The target is a cupin type-2 domain-containing protein from Actinomycetes, and the binder is a 65-residue minibinder with two helices. All structures and binding changes described here are computational predictions, not experimental observations.

Target sequence: MSLVMPAYPPYPPARYTGEKGEVSARLKRRDEPPNLELGGTKYHYLATQKTTDGDFGLYRVDIAPAGGGPGPHFHKTMSESFFVLSGSMRMHDGRDWVDASAGDYLYVPPGGVHGFRNESDQPASILILFAPGAPREDYFEGFPGLADMTDDQRREFFVAHDNFWVQ

Starting binder: SDSDSEFERDQKRIAMLDAELAKIRKQLKKLDDDGDDGKKGKKKRAKLQKVLQKLKLQFIRFFFR

Structure prediction before any mutation:
Amino acid sequence: MSLVMPAYPPYPPARYTGEKGEVSARLKRRDEPPNLELGGTKYHYLATQKTTDGDFGLYRVDIAPAGGGPGPHFHKTMSESFFVLSGSMRMHDGRDWVDASAGDYLYVPPGGVHGFRNESDQPASILILFAPGAPREDYFEGFPGLADMTDDQRREFFVAHDNFWVQ
Amino acid sequence: SDSDSEFERDQKRIAMLDAELAKIRKQLKKLDDDGDDGKKGKKKRAKLQKVLQKLKLQFIRFFFR
Repeated sequence: MSLVMPAYPPYPPARYTGEKGEVSARLKRRDEPPNLELGGTKYHYLATQKTTDGDFGLYRVDIAPAGGGPGPHFHKTMSESFFVLSGSMRMHDGRDWVDASAGDYLYVPPGGVHGFRNESDQPASILILFAPGAPREDYFEGFPGLADMTDDQRREFFVAHDNFWVQ
Repeated sequence: SDSDSEFERDQKRIAMLDAELAKIRKQLKKLDDDGDDGKKGKKKRAKLQKVLQKLKLQFIRFFFR
């Protein structure tokens, strides 16, 4: 029988090599204007691939009443998490559409089939986390062009943005 | 009539929106081709552009995120 106590679990390699801490935190207020507004739905880019050096992206999305959302799809390069801040959401967990409300959380690993919608007559607000980071702003900002694309161009757009639709 | 899933209903709505977009674009192209630059033509063009933008916004709600 070993009497040696286990060591603490190892952390990843250090990413900061300085000896002293820095003033480097960045506060974003809730009432700052959205980065993008489409059809009454507002996108707030809280953290991006660029601002996190590739670690993650974090977006607040304030979805208009009856504002819709994607059907079932999956990603190959990133995990995705959803946290409901307010209102009601319909979320697809890969198996069924389920109701979600404030405080509910959905974790989707890479390859996980998921979807979400605001089908209610009230606004809804969610946090969406992507890990690792991806240029997800380019995806959101590309949406106004979708109506002007052919079916082949749309297919290329979704593949380029790591979106793979499921029936 | 078929037994429709939510996916099939969304695809039908997307197809309907694509058809309406094509119709509005055709009307705008006809106004441009006819050279109807008078007061009535400018008013009709502005109305069609407004409809076009409204349809584009409805269209993207099936794809955003």

The target's site combines strands bearing T41, Y43, W97 and R117, a glycine-rich loop around G67, and a helical region where the nonpolar F143, L146, A147 and F158 lie near the charged D148, D151 and R154. Binder helix 1 makes mostly polar contacts, while helix 2 and the short tail after it supply most of the hydrophobic packing. Each variant mutates the best binder so far, called the reference, and is compared with it.

## Variant 1: D18→E, L21→M, F64→M

In helix 1, D18 forms a salt bridge with target R154, and L21 grazes target A147. In the tail, F64 rests against target T41, Y43, F143 and G67 to G69. The three mutations together are predicted to benefit binding, and this variant becomes the reference.

E18 keeps the bridge, M21 packs against target A147, and M64 trades the glycines for target L38. Flexible methionines may fit these surfaces better, but no single mutation can be credited.

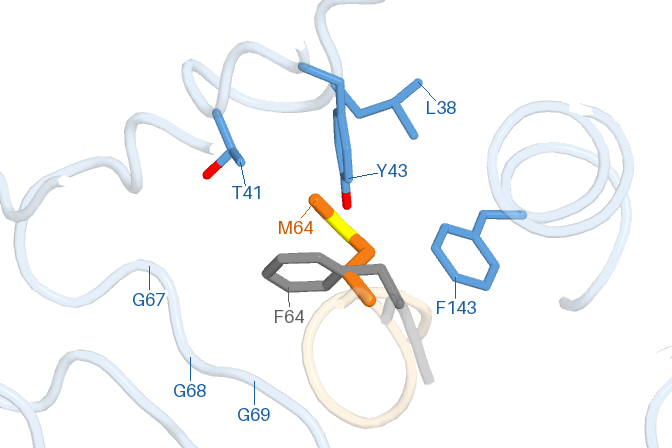
F64→M near target L38, T41, Y43 and F143, with the old side chain gray, the new one orange and target residues blue. Dashes in these pictures mark polar contacts in a single prediction; the text counts only contacts that most of the models share.

## Variant 2: E18→Y

Binder E18 pairs with target R154 but also lies near the like-charged D151. When tyrosine is introduced, predicted binding weakens.

Y18 only brushes target R154. The salt bridge is probably worth more than relief from the nearby repulsion.

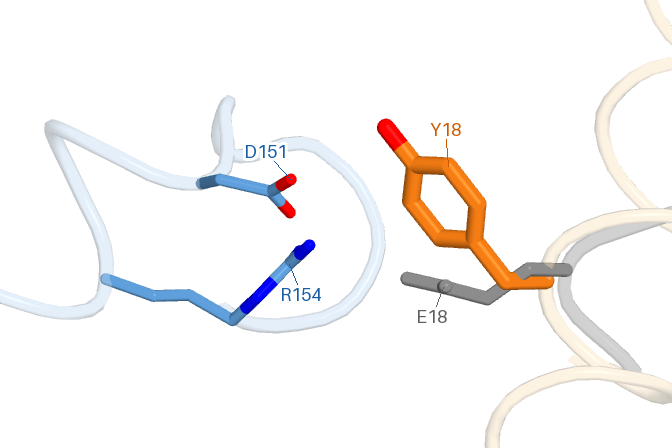
E18→Y beside target D151 and R154.

## Variant 3: F63→K

F63, at the end of helix 2, packs against target L146, F158 and W165. The lysine variant is predicted to outperform the reference and replaces it.

K63 sits near target R154, a like charge, so its own contacts do not explain the gain. The binder shifts, however: L57 now meets target L38, and I60 meets target P144 and L146. Binder E6 moves away from the like-charged target E119, while D10 loses its bridge to target R117 and M21 loosens from target A147. The benefit may come from this new placement as a whole.

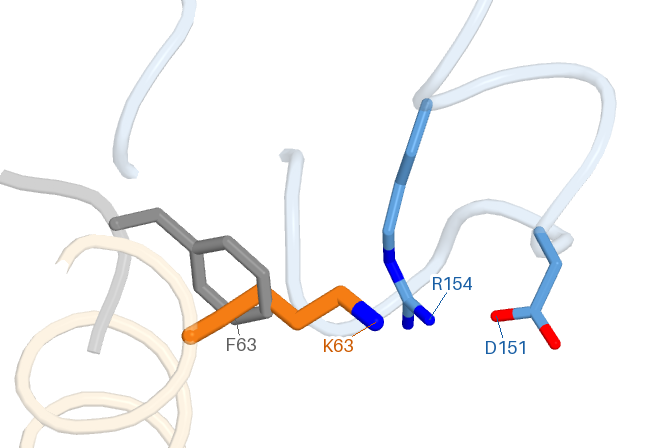
F63→K near target D151 and R154, with the old binder laid onto the new pose.

## Variant 4: K56→Y, F59→I, I60→V

In helix 2, K56 touches target A147 and bridges to D148, F59 lies against target A147 and R154, and I60 against target P144 and L146. The computed verdict is greatly reduced binding.

The variant cannot be placed reliably, so there are no new contacts to read. Losing a charge pair and shrinking two hydrophobic side chains could each contribute.

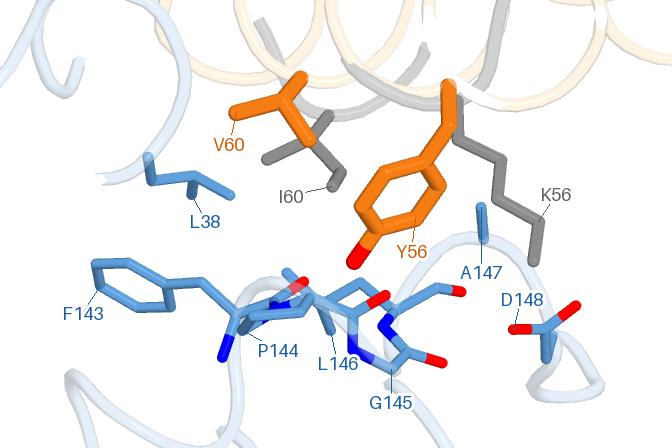
K56→Y and I60→V overlaid on the earlier pose, near target P144, L146, A147 and D148.

## Variant 5: K56→N, F59→L, R61→Q

Binder K56 and F59 both touch target A147, while R61, also in helix 2, hydrogen-bonds to the backbone of target A66 and leans on G67. With these mutations, the binder is expected to bind far less avidly.

No dependable arrangement emerges. All three replacements are smaller and may fall short of their partners.

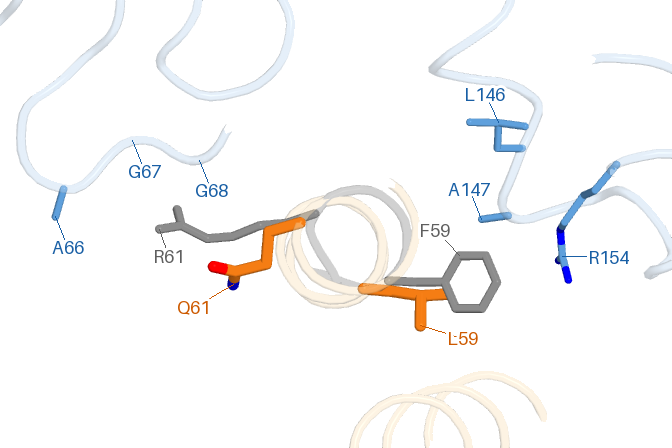
R61→Q and F59→L overlaid on the earlier pose, near target A66, G67, A147 and R154.

## Variant 6: K56→M, F59→Q, I60→Y

These three binder positions cover target P144, L146, A147, D148 and R154. Mutating them this way strongly disfavors modelled binding.

The binder's position is uncertain. Methionine cannot form a salt bridge, glutamine makes a hydrophobic position polar, and tyrosine may be too bulky, but their effects cannot be separated.

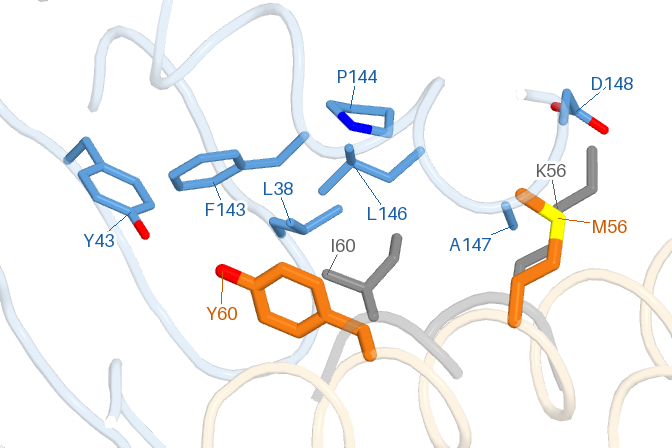
I60→Y and K56→M overlaid on the earlier pose, near target F143, P144, L146 and D148.

## Variant 7: F59→E, R61→Q, K63→Y

Binder F59 contacts target A147 and R154, R61 holds the target's glycine-rich loop, and K63 lies near target R154. The combination is predicted to be very harmful.

Again the complex has no trustworthy structure. Replacing F59 is common to variants 4 through 7, which makes it a suspect.

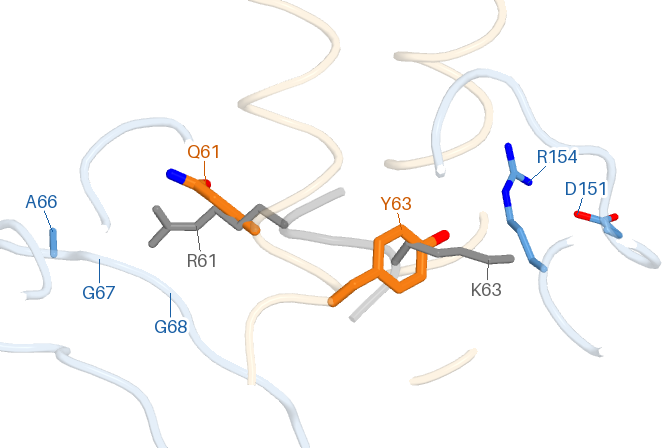
K63→Y and R61→Q overlaid on the earlier pose, near target A66, G67, D151 and R154.

## Variant 8: F59→E

Here only F59 changes, giving up its ring against target A147 and R154. With glutamate in its place, predicted binding is greatly weakened.

No convincing pose remains, so this mutation suffices for a large loss. One might expect glutamate to pair with target R154, but the position seems to need nonpolar surface. An aromatic ring can pack against both alanine and arginine without the cost of stripping water from a charge.

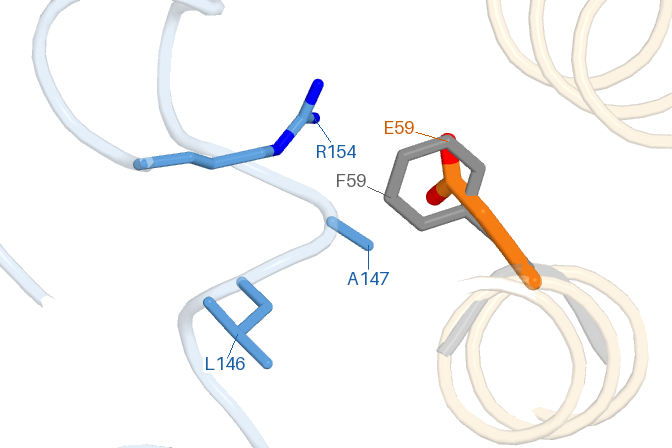
F59→E overlaid on the earlier pose, near target L146, A147 and R154.

## Variant 9: K29→R, G38→S, R61→S

Binder K29 in helix 1 and G38 in the connecting loop have no lasting target contact, whereas R61 engages target A66 and G67. This set is predicted to underperform the reference.

None of the new residues holds on to the target. Losing the R61 contacts is the simplest explanation, although the other mutations could affect the binder's own fold.

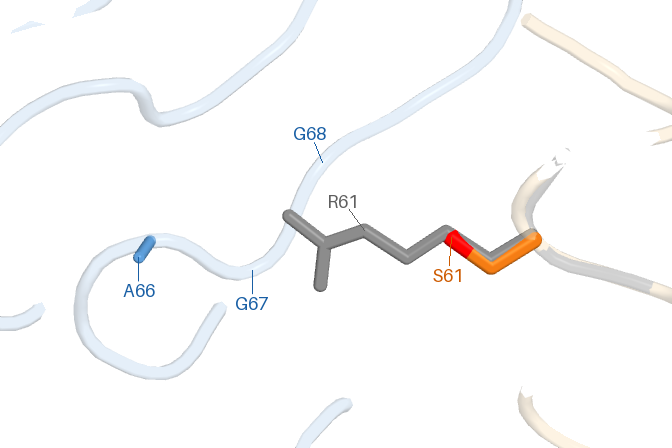
R61→S beside target A66, G67 and G68.

## Variant 10: M21→Y, F59→L, R61→N

Binder M21 skims target A147, F59 covers target A147 and R154, and R61 meets the glycine-rich loop. The prediction is much poorer binding.

L59 retains only target A147, and N61 lets go of the loop. Binder E18 also loses its bridge to target R154, and R25 its hydrogen bond to target A147. New hydrogen bonds, from Y21 to target D148 and from K63 to the backbone of target L146 and M149, apparently cannot compensate.

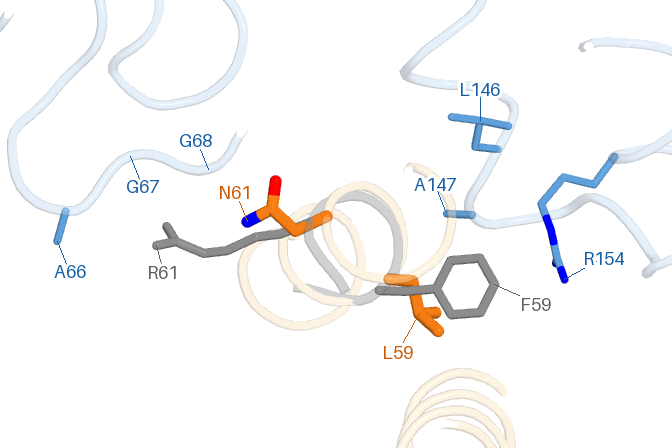
F59→L and R61→N near target A66, G67, A147 and R154.

## Variant 11: K39→V, K63→F, R65→G

Binder K39, early in helix 2, has no stable partner on the target. K63 and the terminal R65 each face a like charge, target R154 and R117 respectively. With these mutations the binder is expected to bind more avidly, and all three are carried forward.

The pose shifts again. F63 returns to target L146, F158 and W165, and the G65 backbone hydrogen-bonds to target Y43, while V39 stays out of the interface. Binder S3 and E6 gain contacts with target H92 and W97, and the packing that L57 and I60 gained in variant 3 is lost. Less repulsion and restored aromatic packing plausibly help. Since F63→K alone was favorable earlier, the better residue at 63 may depend on its neighbors.

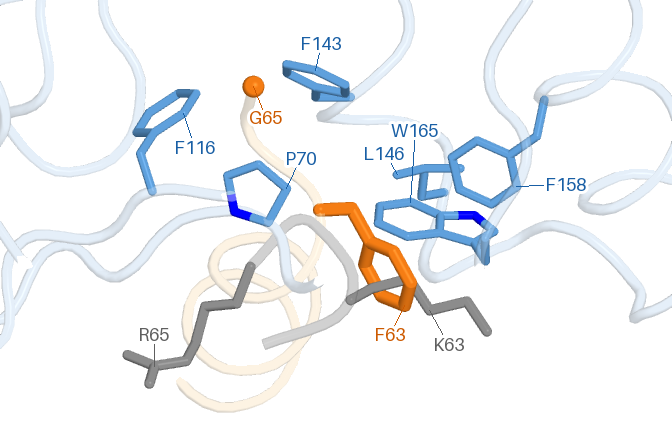
K63→F and R65→G near target F116, L146, F158 and W165, with the old binder laid onto the new pose.

## Variant 12: D4→L, R61→N, G65→V

Binder D4 in helix 1 makes no persistent contact. R61 now hydrogen-bonds to the backbone of target G39 and G69 and touches G67, while G65 bonds to target Y43. These mutations strongly disfavor predicted binding.

L4 remains unengaged, and N61 keeps only the backbone bond to target G69. V65 packs against target Y43, F116, I128 and F140, but the tail's hydrogen bond is gone and M64 loses target Y43. The added hydrophobic contact seems a poor exchange for what positions 61, 64 and 65 give up.

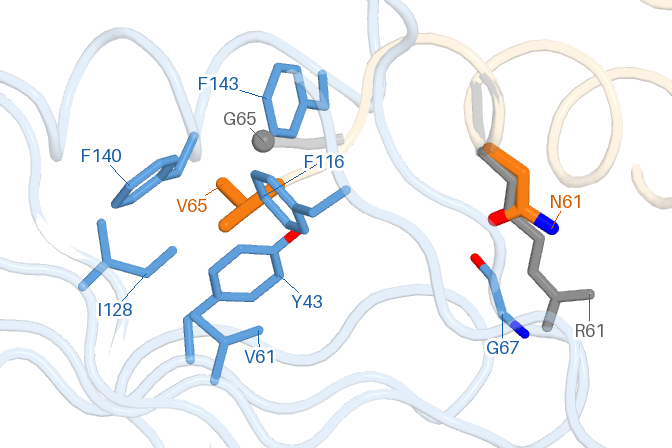
G65→V and R61→N near target Y43, G67, F116, I128 and F140.

## Variant 13: M21→E, K56→L, L57→F

Binder M21 and K56 rest on target A147, K56 also bridges to target D148, and L57 lies against target G39. The mutations are computed to be highly damaging.

The bound geometry is unresolved. Adding an acid and removing a lysine near target D148 may spoil the charge match, and F57 may crowd the target's loop.

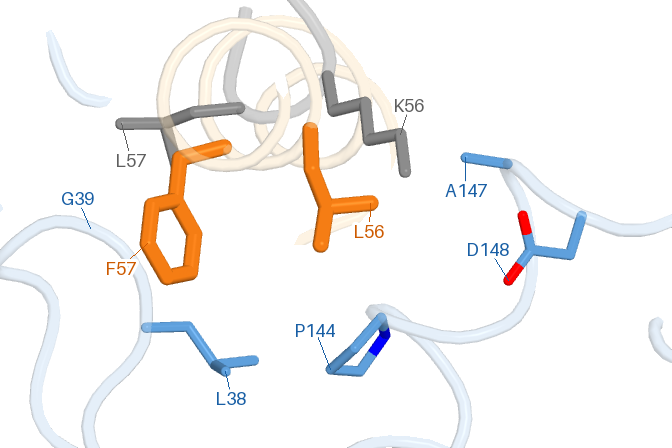
L57→F and K56→L near target L38, G39, A147 and D148.

## Variant 14: D37→N

D37 sits in the binder's connecting loop, with no consistent target contact. When asparagine is introduced, predicted binding is essentially unchanged, and the reference keeps D37.

N37 is equally uninvolved, which probably explains why losing the charge matters little.

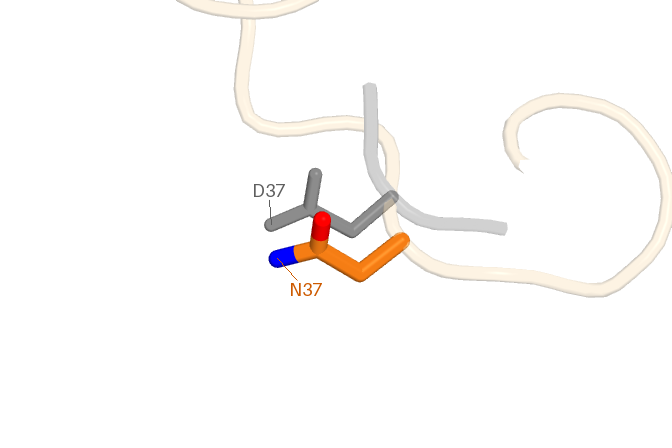
D37→N, with no target residue close enough to draw.

## Variant 15: D2→Y, E6→W, F63→K

In helix 1, D2 lies near target D96, and E6 touches target W97 and bridges to R117. F63 sits on target L146, F158 and W165. In the predictions, this set falls far behind the reference.

Y2 finds no partner, and W6 lies against target R117 and E119 without a salt bridge. The hydrogen bonds from binder S3 and G65 disappear. Unlike in variant 3, K63 stays on the hydrophobic patch, where its charge may be costly, though the helix 1 mutations could matter as much.

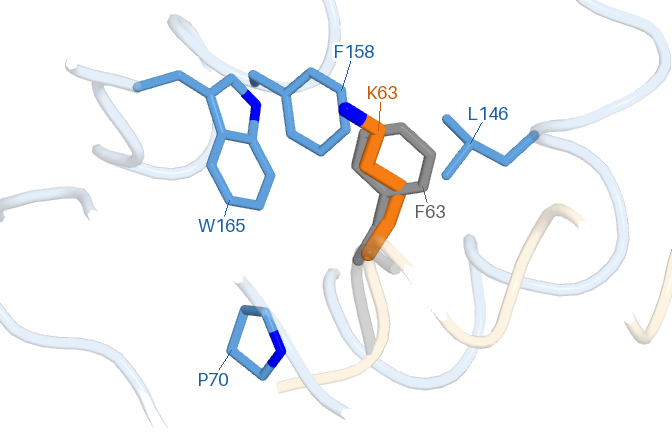
F63→K near target P70, L146, F158 and W165.

## Variant 16: D10→W

D10 in helix 1 forms a salt bridge with target R117. The modelled verdict on tryptophan is reduced binding.

W10 does not settle on the target, and binder S3 and G65 lose their hydrogen bonds. The bridge may help position the binder well beyond its own site.

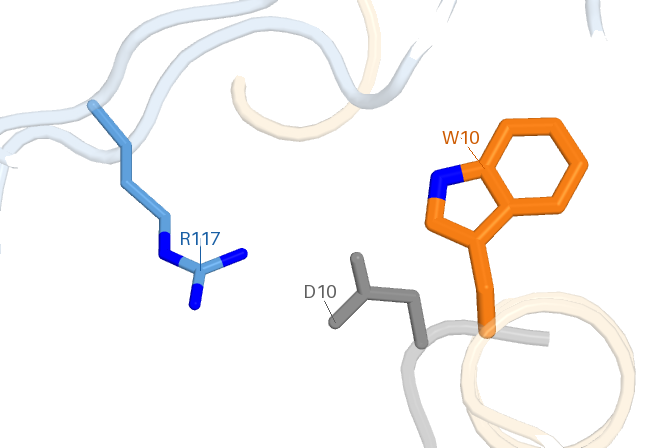
D10→W beside target R117.

## Variant 17: E18→W, R25→Y, F63→V

In helix 1, E18 bridges to target R154, and R25 bonds to target A147 and D148. F63 covers the hydrophobic patch around target F158. With these mutations, the binder is expected to bind much less tightly.

No reliable complex results. Removing two salt bridges while shrinking a large hydrophobic side chain is a plausible cause.

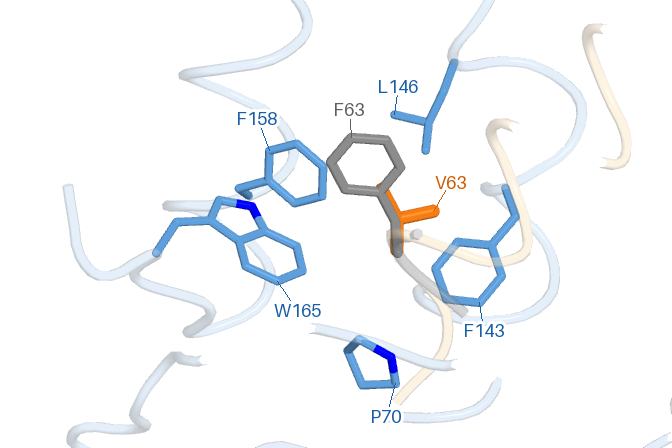
F63→V near target F143, L146, F158 and W165.

## Variant 18: M64→W

M64 in the tail nestles among target L38, T41, Y43 and F143. Tryptophan here strongly disfavors computed binding.

W64 keeps target L38 and F143, touches G69 and hydrogen-bonds to the G67 backbone, but leaves T41 and Y43. Binder G65 also loses its bond to target Y43. The large, rigid ring probably unseats the tail.

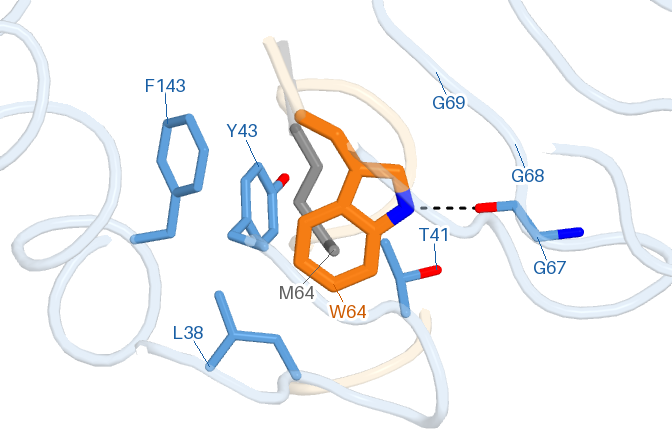
M64→W near target L38, T41, Y43, G67, G69 and F143.

## Variant 19: F59→S, R61→K, F62→W

In helix 2, F59 covers target L146, A147 and R154, and R61 engages target G39, G67 and G69. F62 only grazes target G69 to G71 and W165. The mutations are predicted to do great harm to binding.

S59 scarcely reaches target A147, and G65 loses its hydrogen bond. K61 bonds to the backbone of target A66 and G69, and W62 meets target R117. Losing the F59 ring likely contributes, consistent with variant 8.

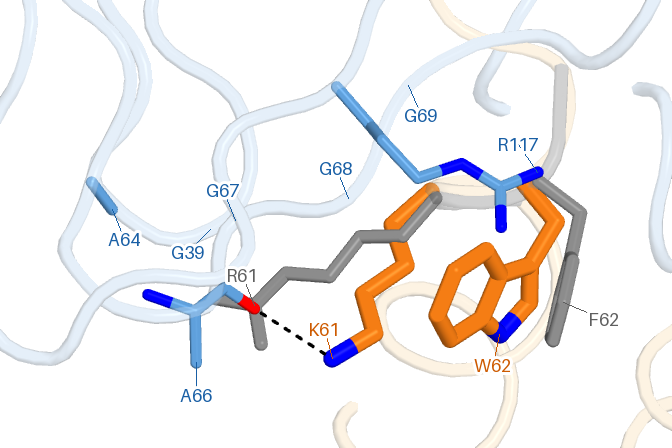
R61→K and F62→W near target G39, A66, G69 and R117.

## What this target wants

The best design is variant 11, predicted to bind far better than the start. It carries D18→E, L21→M, K39→V, F64→M and R65→G, with position 63 back at phenylalanine.

Final binder: SDSDSEFERDQKRIAMLEAEMAKIRKQLKKLDDDGDDGVKGKKKRAKLQKVLQKLKLQFIRFFMG

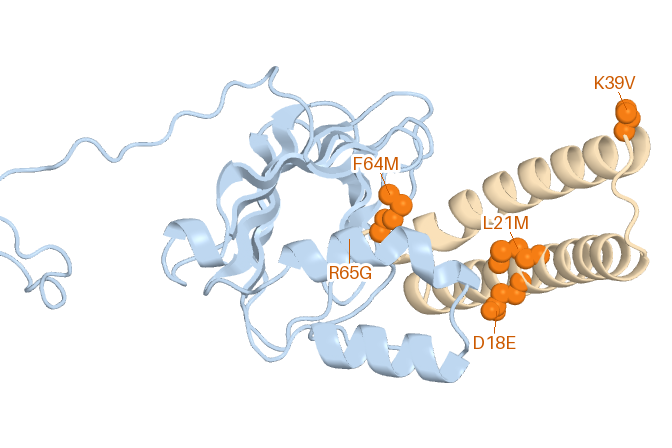
The final complex, with the target pale blue, the binder pale orange and side chains that differ from the start as orange spheres.

The predictions favor a hydrophobic cluster at the binder's C-terminal end. F59 covers target L146, A147 and R154, and every variant replacing it fares far worse. Flexible M64 suits the surface around target Y43, beside a small G65 whose backbone bonds to that tyrosine. F63 fits target L146, F158 and W165 in the final pose, although lysine is favored in an earlier context.

Around this cluster, the predictions favor complementary charges: acidic E6 and D10 for target R117, E18 for target R154, and basic R25 and K56 for target D148. The long R61 reaches the backbone of the target's loops. Of these polar positions, only 10 and 18 are tested alone, so the others are less certain.

The predictions argue against a small or acidic residue at binder position 59, tryptophan at 64, a shorter side chain at 61, and trading salt bridges for aromatic bulk.